# Editing a minibinder against a bacterial VRR-NUC domain-containing protein

The target, a bacterial VRR-NUC domain-containing protein: MKTEYFSYDPKLWDRWKTGKLAKELKKKYPKLFDDKDLQLTVSQPSWHFIEWLRAIHYYRQGFNVLVEQYIYNPHPRKQQIVKKFVGEDGFRFLRREDKRKKTQPPDLFVYKGKEFFFAEVKRTDKLSPAQKNFFKQIEKRFKKQMIKKQVVLLQAKVCEGLVVLKN

The starting minibinder: SEEKREVANRLDALISAIVFSVDDSDEELKEQKSTLNEIISALGLPPDFASSYSDLADAADAVAKEAKKKGFDADTPV

The predicted pose of the binder on its target:
């Protein structure tokens, strides 16, 4: 896994926790976030902040992004996209490892053209042993197919007082 | 250098705030633009670099591309 760092002002997190920002961001990025992404963030307003932030970051760089839950049955659109890139066998591998490890795949599935990679976003938490093992199996299985050759670990850093934001 | 990393971190945090912004208040936009102009100056870019962009997020993305060319990178370890 390769670690990449990014920064945010903690006042942005305070704005996210109000619960109203996700709806407006979906209006701003309607091809990035779907209705179920919004439903999830509305039901869990203290979650998904940095996942959405980094999804928008990649989207603005010209990628498409599946934000979480992309191998599970309630998301047939996301599953079809993943299968297009990893194939039926690759998709079965992801489902099998998810069940065996009892942990989710990386938060983000990032793709453009015929290329893709996986990214996990962390603030303060470390990867669990199960996550480390799962992500290593993803790297071993998809190394030749992924743009980055590795699962990307996106490590958040706090950058206080450098950005002027209204509360 | 530490100075270069500080500028890159400030730019990255500013971009994060801009892309998450859905508030069109003149005061917020003015403050974000002022911060971006400080970063433009720190990078040695023309003082009117951002004026060619109608979207503040697009201007900030262009500044980030120039910063990377000049070796201002938030991923660079100490």
């Amino acid at each position: 896994m390769k670690t990449e760092y990014f920064s945010y002002d903690p006042k942005l997190w305070d704005r996210w926790k109000t619960g109203k920002l996700a709806k407006e961001l979906k209006k701003k990025y309607p091809k990035l976030f779907d209705d179920k992404d919004l439903q999830l963030t509305v039901s869990q307003p203290s979650w998904h902040f940095i996942e959405w932030l980094r999804a928008i970051h990649y989207y603005r760089q010209g990628f498409n992004v599946l934000v979480e839950q992309y191998i599970y049955n309630p998301h047939p659109r996301k599953q079809q996209i993943v299968k297009k890139f990893v194939g039926e066998d690759g998709f079965r591998f992801l489902r099998r490892e998810d069940k065996r490890k009892k942990t989710q795949p990386p938060d983000l599935f990032v793709y453009k053209g015929k290329e893709f990679f996986f990214a996990e976003v962390k603030r303060t938490d470390k990867l669990s042993p199960a996550q480390k093992n799962f992500f290593k199996q993803i790297e071993k299985r998809f190394k030749k197919q992924m743009i980055k050759k590795q699962v990307v670990l996106l490590q958040a850093k706090v950058c206080e007082g450098l950005v002027v934001l209204k509360n | 250098s530490e100075e270069k990393r500080e500028v890159a971190n400030r730019l990255d945090a500013l971009i994060s705030a801009i892309v998450f912004s859905v508030d069109d208040s003149d005061e917020e936009l003015k403050e974000q633009k002022s911060t971006l102009n400080e970063i433009i100056s720190a990078l040695g870019l023309p003082p009117d670099f951002a004026s060619s962009y109608s979207d503040l997020a697009d201007a900030a993305d262009a500044v980030a591309k120039e910063a990377k060319k000049k070796g201002f990178d938030a991923d660079t370890p100490v």

Every structure and binding outcome here is a prediction from computer models of the complex, not a measurement.

1. Do F to I at position 20, V to R at 22 and A to L at 74 enhance predicted affinity? The binder's F20 fills a hydrophobic pocket lined by target L12, W16, L21, L25, F49, W52, L53 and I56. Binder V22 touches target L21 and E24, while A74 grazes Y5 and K157. No, it is greatly diminished, and no reliable complex emerges. Branched isoleucine may fit the pocket poorly.

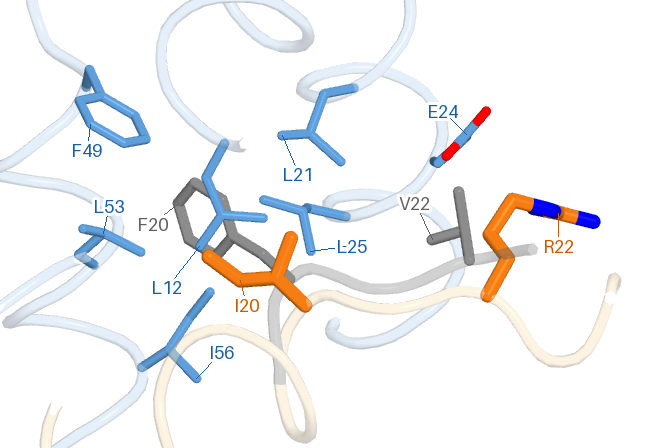
Binder edits F20I and V22R near target L21, E24 and L25, with old side chains gray, new ones orange and target residues blue. The close-ups each come from a single predicted structure, whose polar contacts are dashed; the text follows the consensus of the predictions, so the two can differ.

2. What follows from E to F at position 6, D to T at 61 and D to R at 75? Binder E6 brushes target L162, D61 pairs with R60, and D75 touches E4 and hydrogen-bonds to Y5's backbone. A steep predicted decline, with the binder's placement uncertain. Removing the charge that complements R60 may contribute.

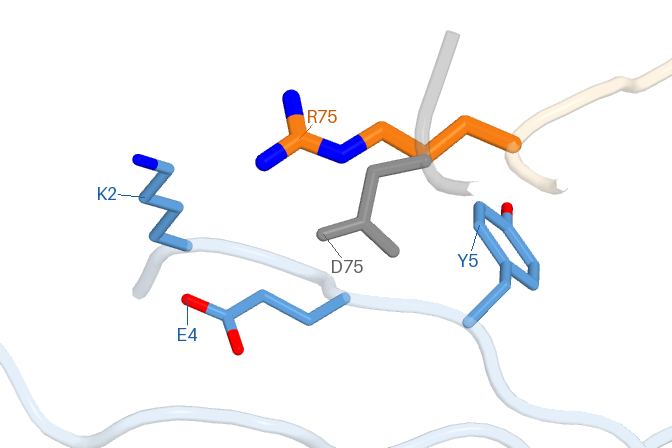
Binder edit D75R beside target K2, E4 and Y5.

3. How do R to E at position 10 and D to I at 75 affect engagement? Binder R10 skims target C159, L162 and V163, and D75 bonds to Y5's backbone. Predicted engagement is weaker, without a dependable model. Isoleucine's side chain cannot hydrogen-bond, which could matter here.

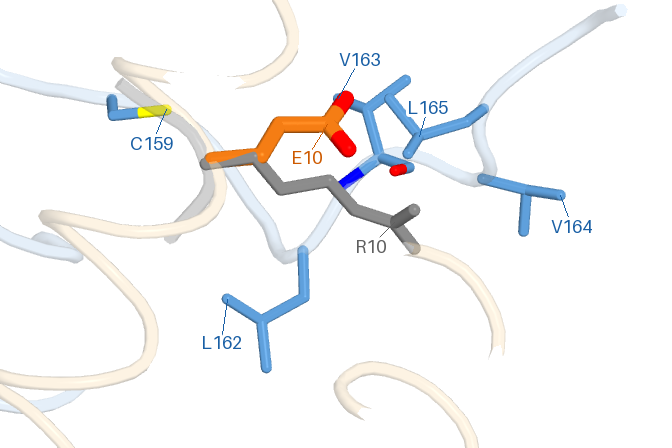
Binder edit R10E near target C159, L162 and V163.

4. Should binding hold with S to D at position 16, A to G at 17 and F to W at 20? Binder S16 bonds to target S7's backbone and touches L53, A17 grazes L12, and F20 occupies the pocket. No, predicted binding drops sharply, and the docking is unclear. Tryptophan may be too bulky, aspartate costly to bury, or glycine destabilizing to the helix.

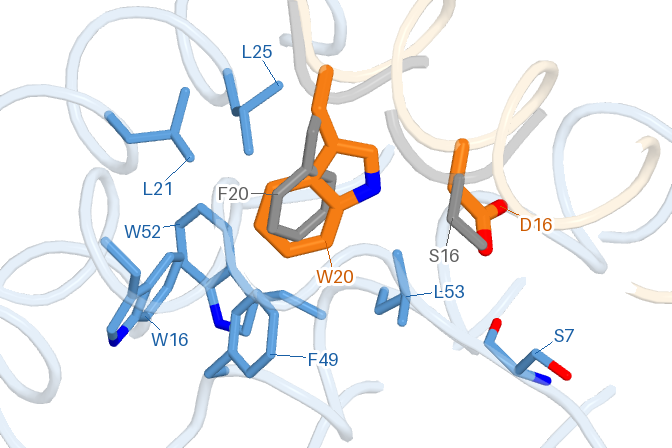
Binder edits F20W and S16D among target S7, W16, F49 and L53.

5. Is predicted affinity enhanced by F to I at position 20 with D to W at 58? Binder F20 sits in the pocket, and D58 forms a salt bridge with target R60. No, it is diminished, with no trustworthy arrangement. Either poorer pocket packing or the missing charge could be responsible.

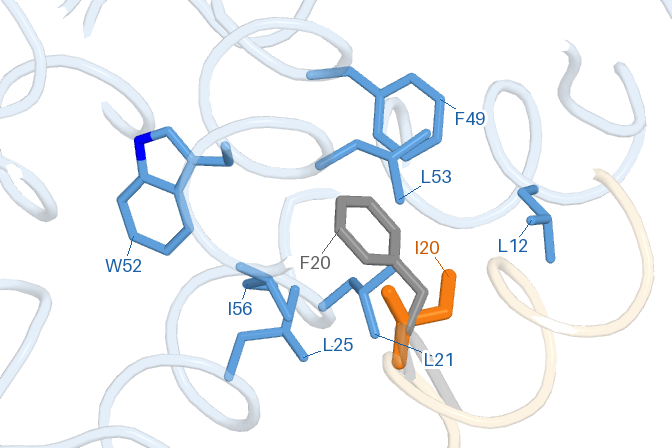
Binder edit F20I amid target L12, L25, F49 and I56.

6. What comes of E to H at position 6 and D to E at 12? Binder E6 hardly reaches target L162, while D12 rests on F6 and bonds to S7's backbone. A predicted decline, and the complex is unresolved. Glutamate keeps the charge but may overshoot that backbone bond.

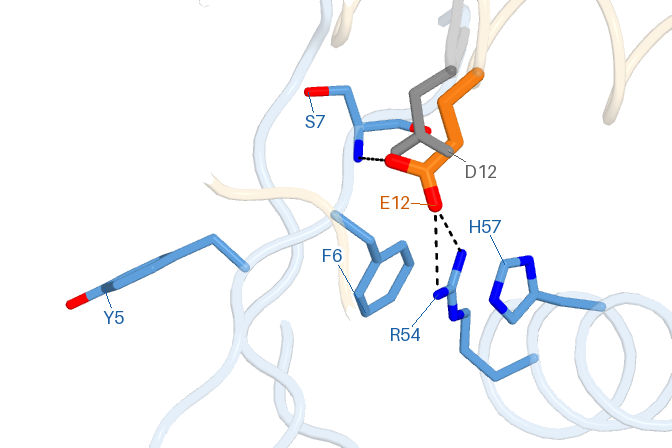
Binder edit D12E beside target F6, S7 and R54.

7. How does engagement respond to R to M at position 10 and V to Q at 19? Binder R10 skims the target near L162, and V19 touches I56 and R60 while its backbone bonds to Y29. Predicted engagement is about the same. Binder M10 meets target L162 and L165, and Q19 adds a backbone bond to K28, but S16 loses its bond to S7. Gains and losses may cancel.

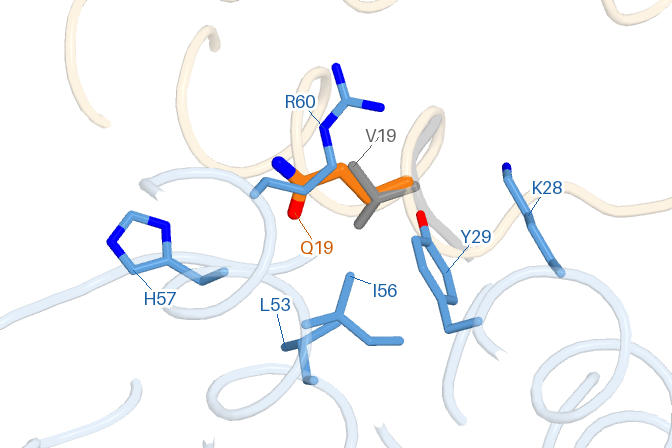
Binder edit V19Q near target K28, Y29, I56 and R60.

8. Should binding hold with F to L at position 20 and E to P at 31? Binder F20 fills the pocket, and E31, in the second helix, grazes target K166. No, predicted binding drops, leaving no convincing pose. Proline may disrupt that helix, so leucine cannot be judged alone.

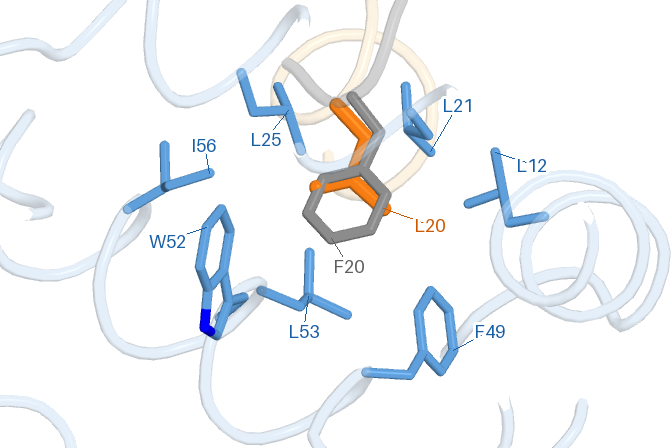
Binder edit F20L surrounded by target L12, L25, W52 and L53.

9. Do N to V at position 9 and R to Y at 10 enhance predicted affinity? Binder N9 hydrogen-bonds to target K157 and touches C159, which R10 also brushes. No, it is diminished, and the binder finds no definite position. Valine cannot make that bond and suits helices poorly, either of which might count.

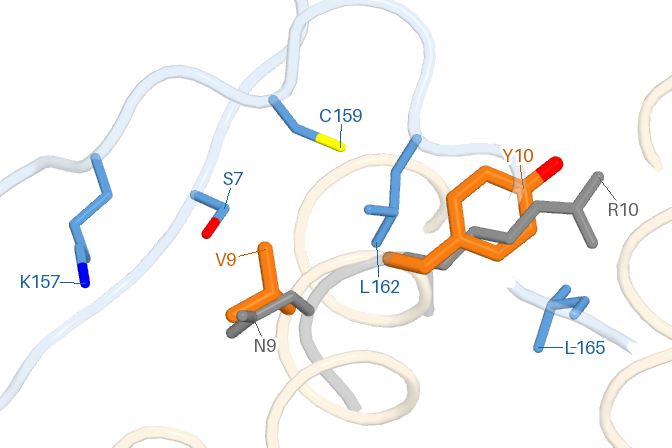
Binder edits R10Y and N9V near target K157, C159 and L162.

10. What follows from F to M at position 20, E to S at 38 and D to N at 75? Binder F20 holds the pocket, E38 has no lasting contact, and D75 meets target E4 and Y5. A large predicted improvement, and this becomes the best design so far. Binder M20 keeps the pocket contacts except L21, N75 keeps the Y5 bond, and S38 stays clear of the target. Flexible methionine may settle more easily, and neutral asparagine may relieve repulsion from E4, but neither is tested alone.

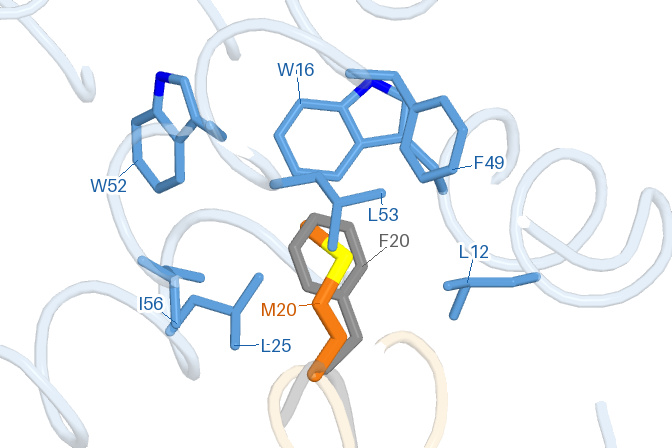
Binder edit F20M among target L12, W16, F49 and I56.

11. How do R to N at position 10 and E to Q at 28 affect engagement? Binder R10 grazes target C159 and L162, and E28 forms a salt bridge with R15. Predicted engagement is weaker than for the best design so far. Binder N10 bonds to target G161's backbone and touches L162 and L165, but Q28 scarcely reaches R15. The lost charge pair may outweigh those gains.

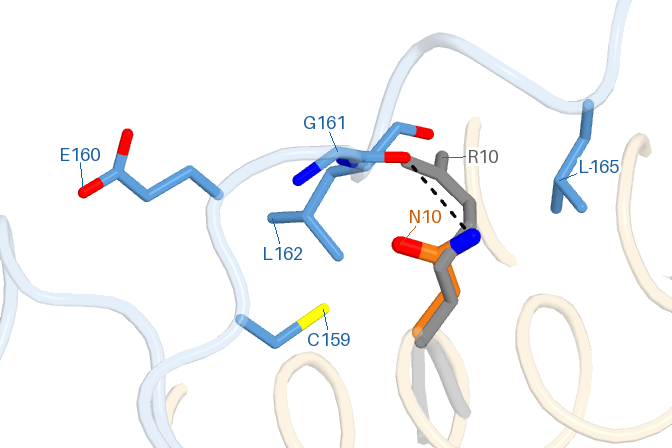
Binder edit R10N beside target G161, L162 and L165.

12. Should binding hold with A to M at position 17 and V to A at 19? Binder A17 now touches target L165, and V19 lies against I56 and R60. Yes, predicted binding improves, and both edits carry forward. Binder M17 reaches target D9, K11, L12 and L162, while A19 gives up its packing but bonds through its backbone to K28 and Y29. Methionine's reach plausibly helps, even as binder M20 slips from W16 and W52 and S16 loses its S7 bond.

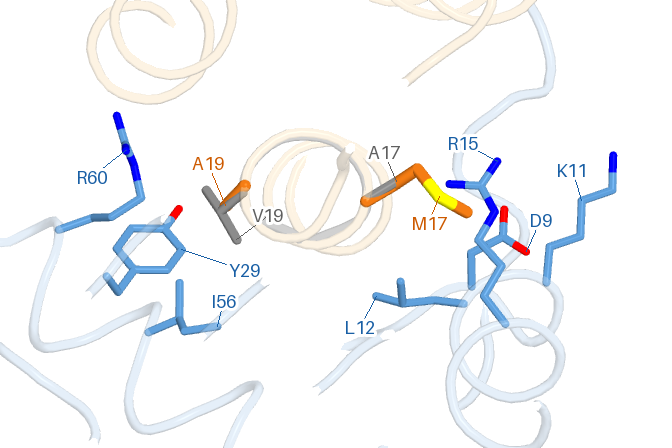
Binder edits V19A and A17M with target D9, K11, L12 and Y29.

13. Is predicted affinity enhanced by V to Q at position 22 and T to M at 35? Binder V22 touches target E24, and T35 touches L162. No, it is diminished. Binder Q22 stays on target E24, but M35 shifts to V163, and binder L14 and E31 lose G161 and L162 respectively. The longer side chain may displace this target loop.

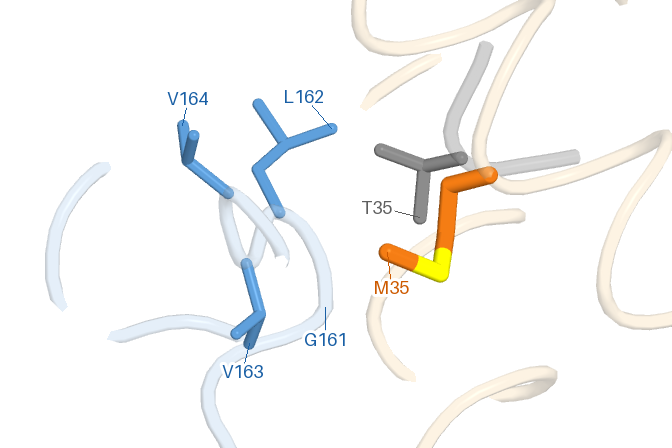
Binder edit T35M beside target L162 and V163.

14. What comes of N to L at position 9 and T to P at 76? Binder N9 rests on target C159, and T76 makes no persistent contact. No appreciable predicted change, so neither edit is kept. Binder L9 meets target F6, S7 and V164, D12 pairs with R54, and P76 stays free. Binder R5 also approaches the like-charged target K157, perhaps offsetting the gains.

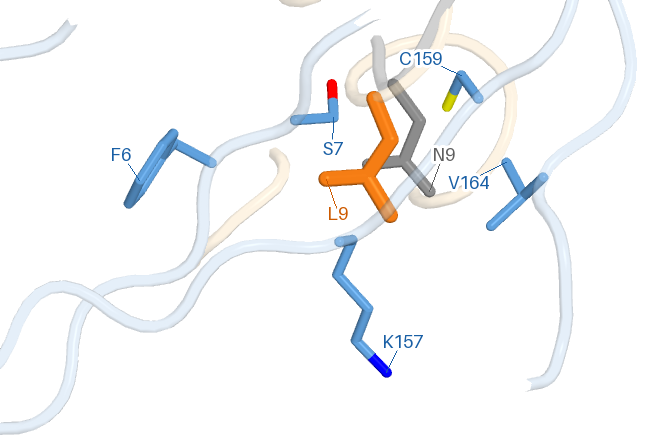
Binder edit N9L near target F6, S7 and V164.

15. How does engagement respond to T to A at position 35 with T to P at 76? Binder T35 leans on target L162, and T76 lies away from the interface. Predicted engagement is stronger, giving a new best design so far. Binder A35 still touches target L162, P76 has no steady partner, and N9 leaves C159. The contacts do not explain the gain, though alanine may stabilize the helix or proline stiffen the tail.

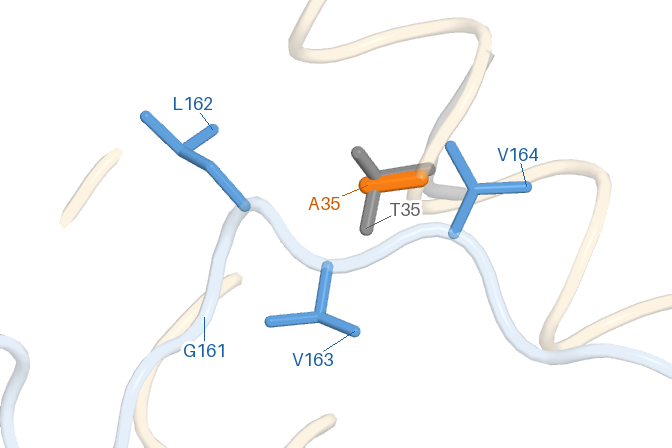
Binder edit T35A next to target G161 and L162.

16. Should binding hold with R to V at position 10 and A to V at 13? Binder R10 now touches target C159 and bonds to E160's backbone, while A13 nestles against S7, Y8, D9 and C159. No, predicted binding falls steeply. Binder V10 touches only target G161, V13 adds L162, and M17 loses K11 and L162. Crowding and the lost bond may both contribute.

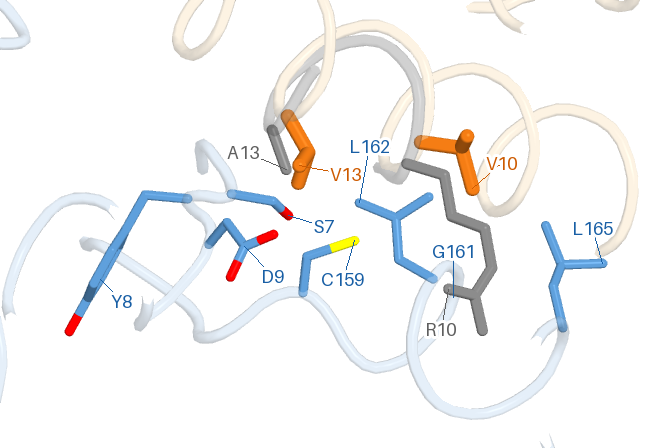
Binder edits A13V and R10V near target Y8, C159 and G161.

17. Do A to V at position 13 and E to F at 31 enhance predicted affinity? Binder A13 sits snugly by target Y8 and C159, and E31 touches L162. No, it is greatly diminished. Binder V13 again reaches target L162, F31 finds no stable contact, and M17 loses D9 and K11. Both V13 variants disturb M17, suggesting little spare room, though each carries another edit.

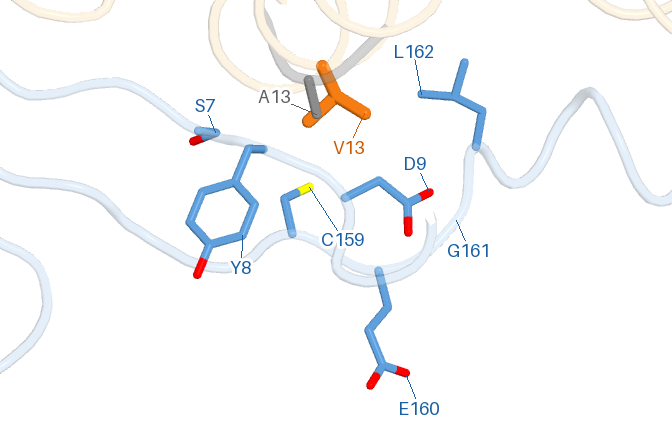
Binder edit A13V among target S7, Y8, D9 and L162.

The best design overall comes from trial 15 and is predicted to bind far better than the start, with a confidently modelled interface. It carries A17M, V19A, F20M, T35A, E38S, D75N and T76P.

Its sequence: SEEKREVANRLDALISMIAMSVDDSDEELKEQKSALNSIISALGLPPDFASSYSDLADAADAVAKEAKKKGFDANPPV

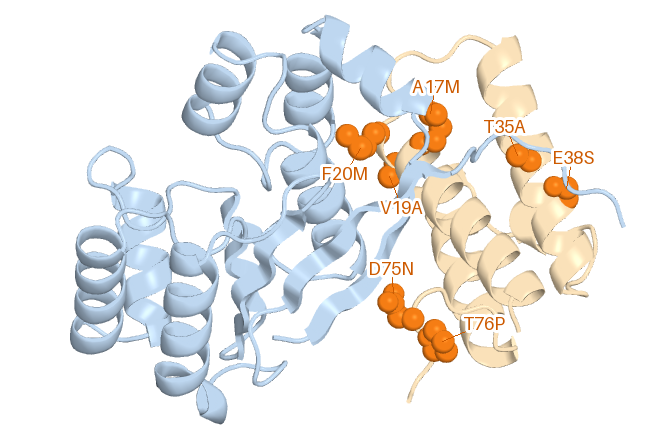
The final complex, with the target pale blue, the binder pale orange and side chains changed from the start as orange spheres.

What does this target want? The predictions favor flexible hydrophobic side chains on the binder's first helix: M20 in the pocket of target L12, L25, L53 and I56, and M17 reaching between L12 and L162. They favor small residues at binder 13 and 35, beside the target loop around L162, and the final S38 bonds to target L165's backbone.

Around this core, they favor acidic binder residues at 28, facing target R15, and at 58 and 61, facing R60. Binder R10, D12 and N75 supply hydrogen bonds to the target's backbone. Since edits always came in groups, the cautions are tentative: avoid branched or very bulky residues at 20, extra bulk at 13 or 35, proline within the second helix, and removal of those salt bridges.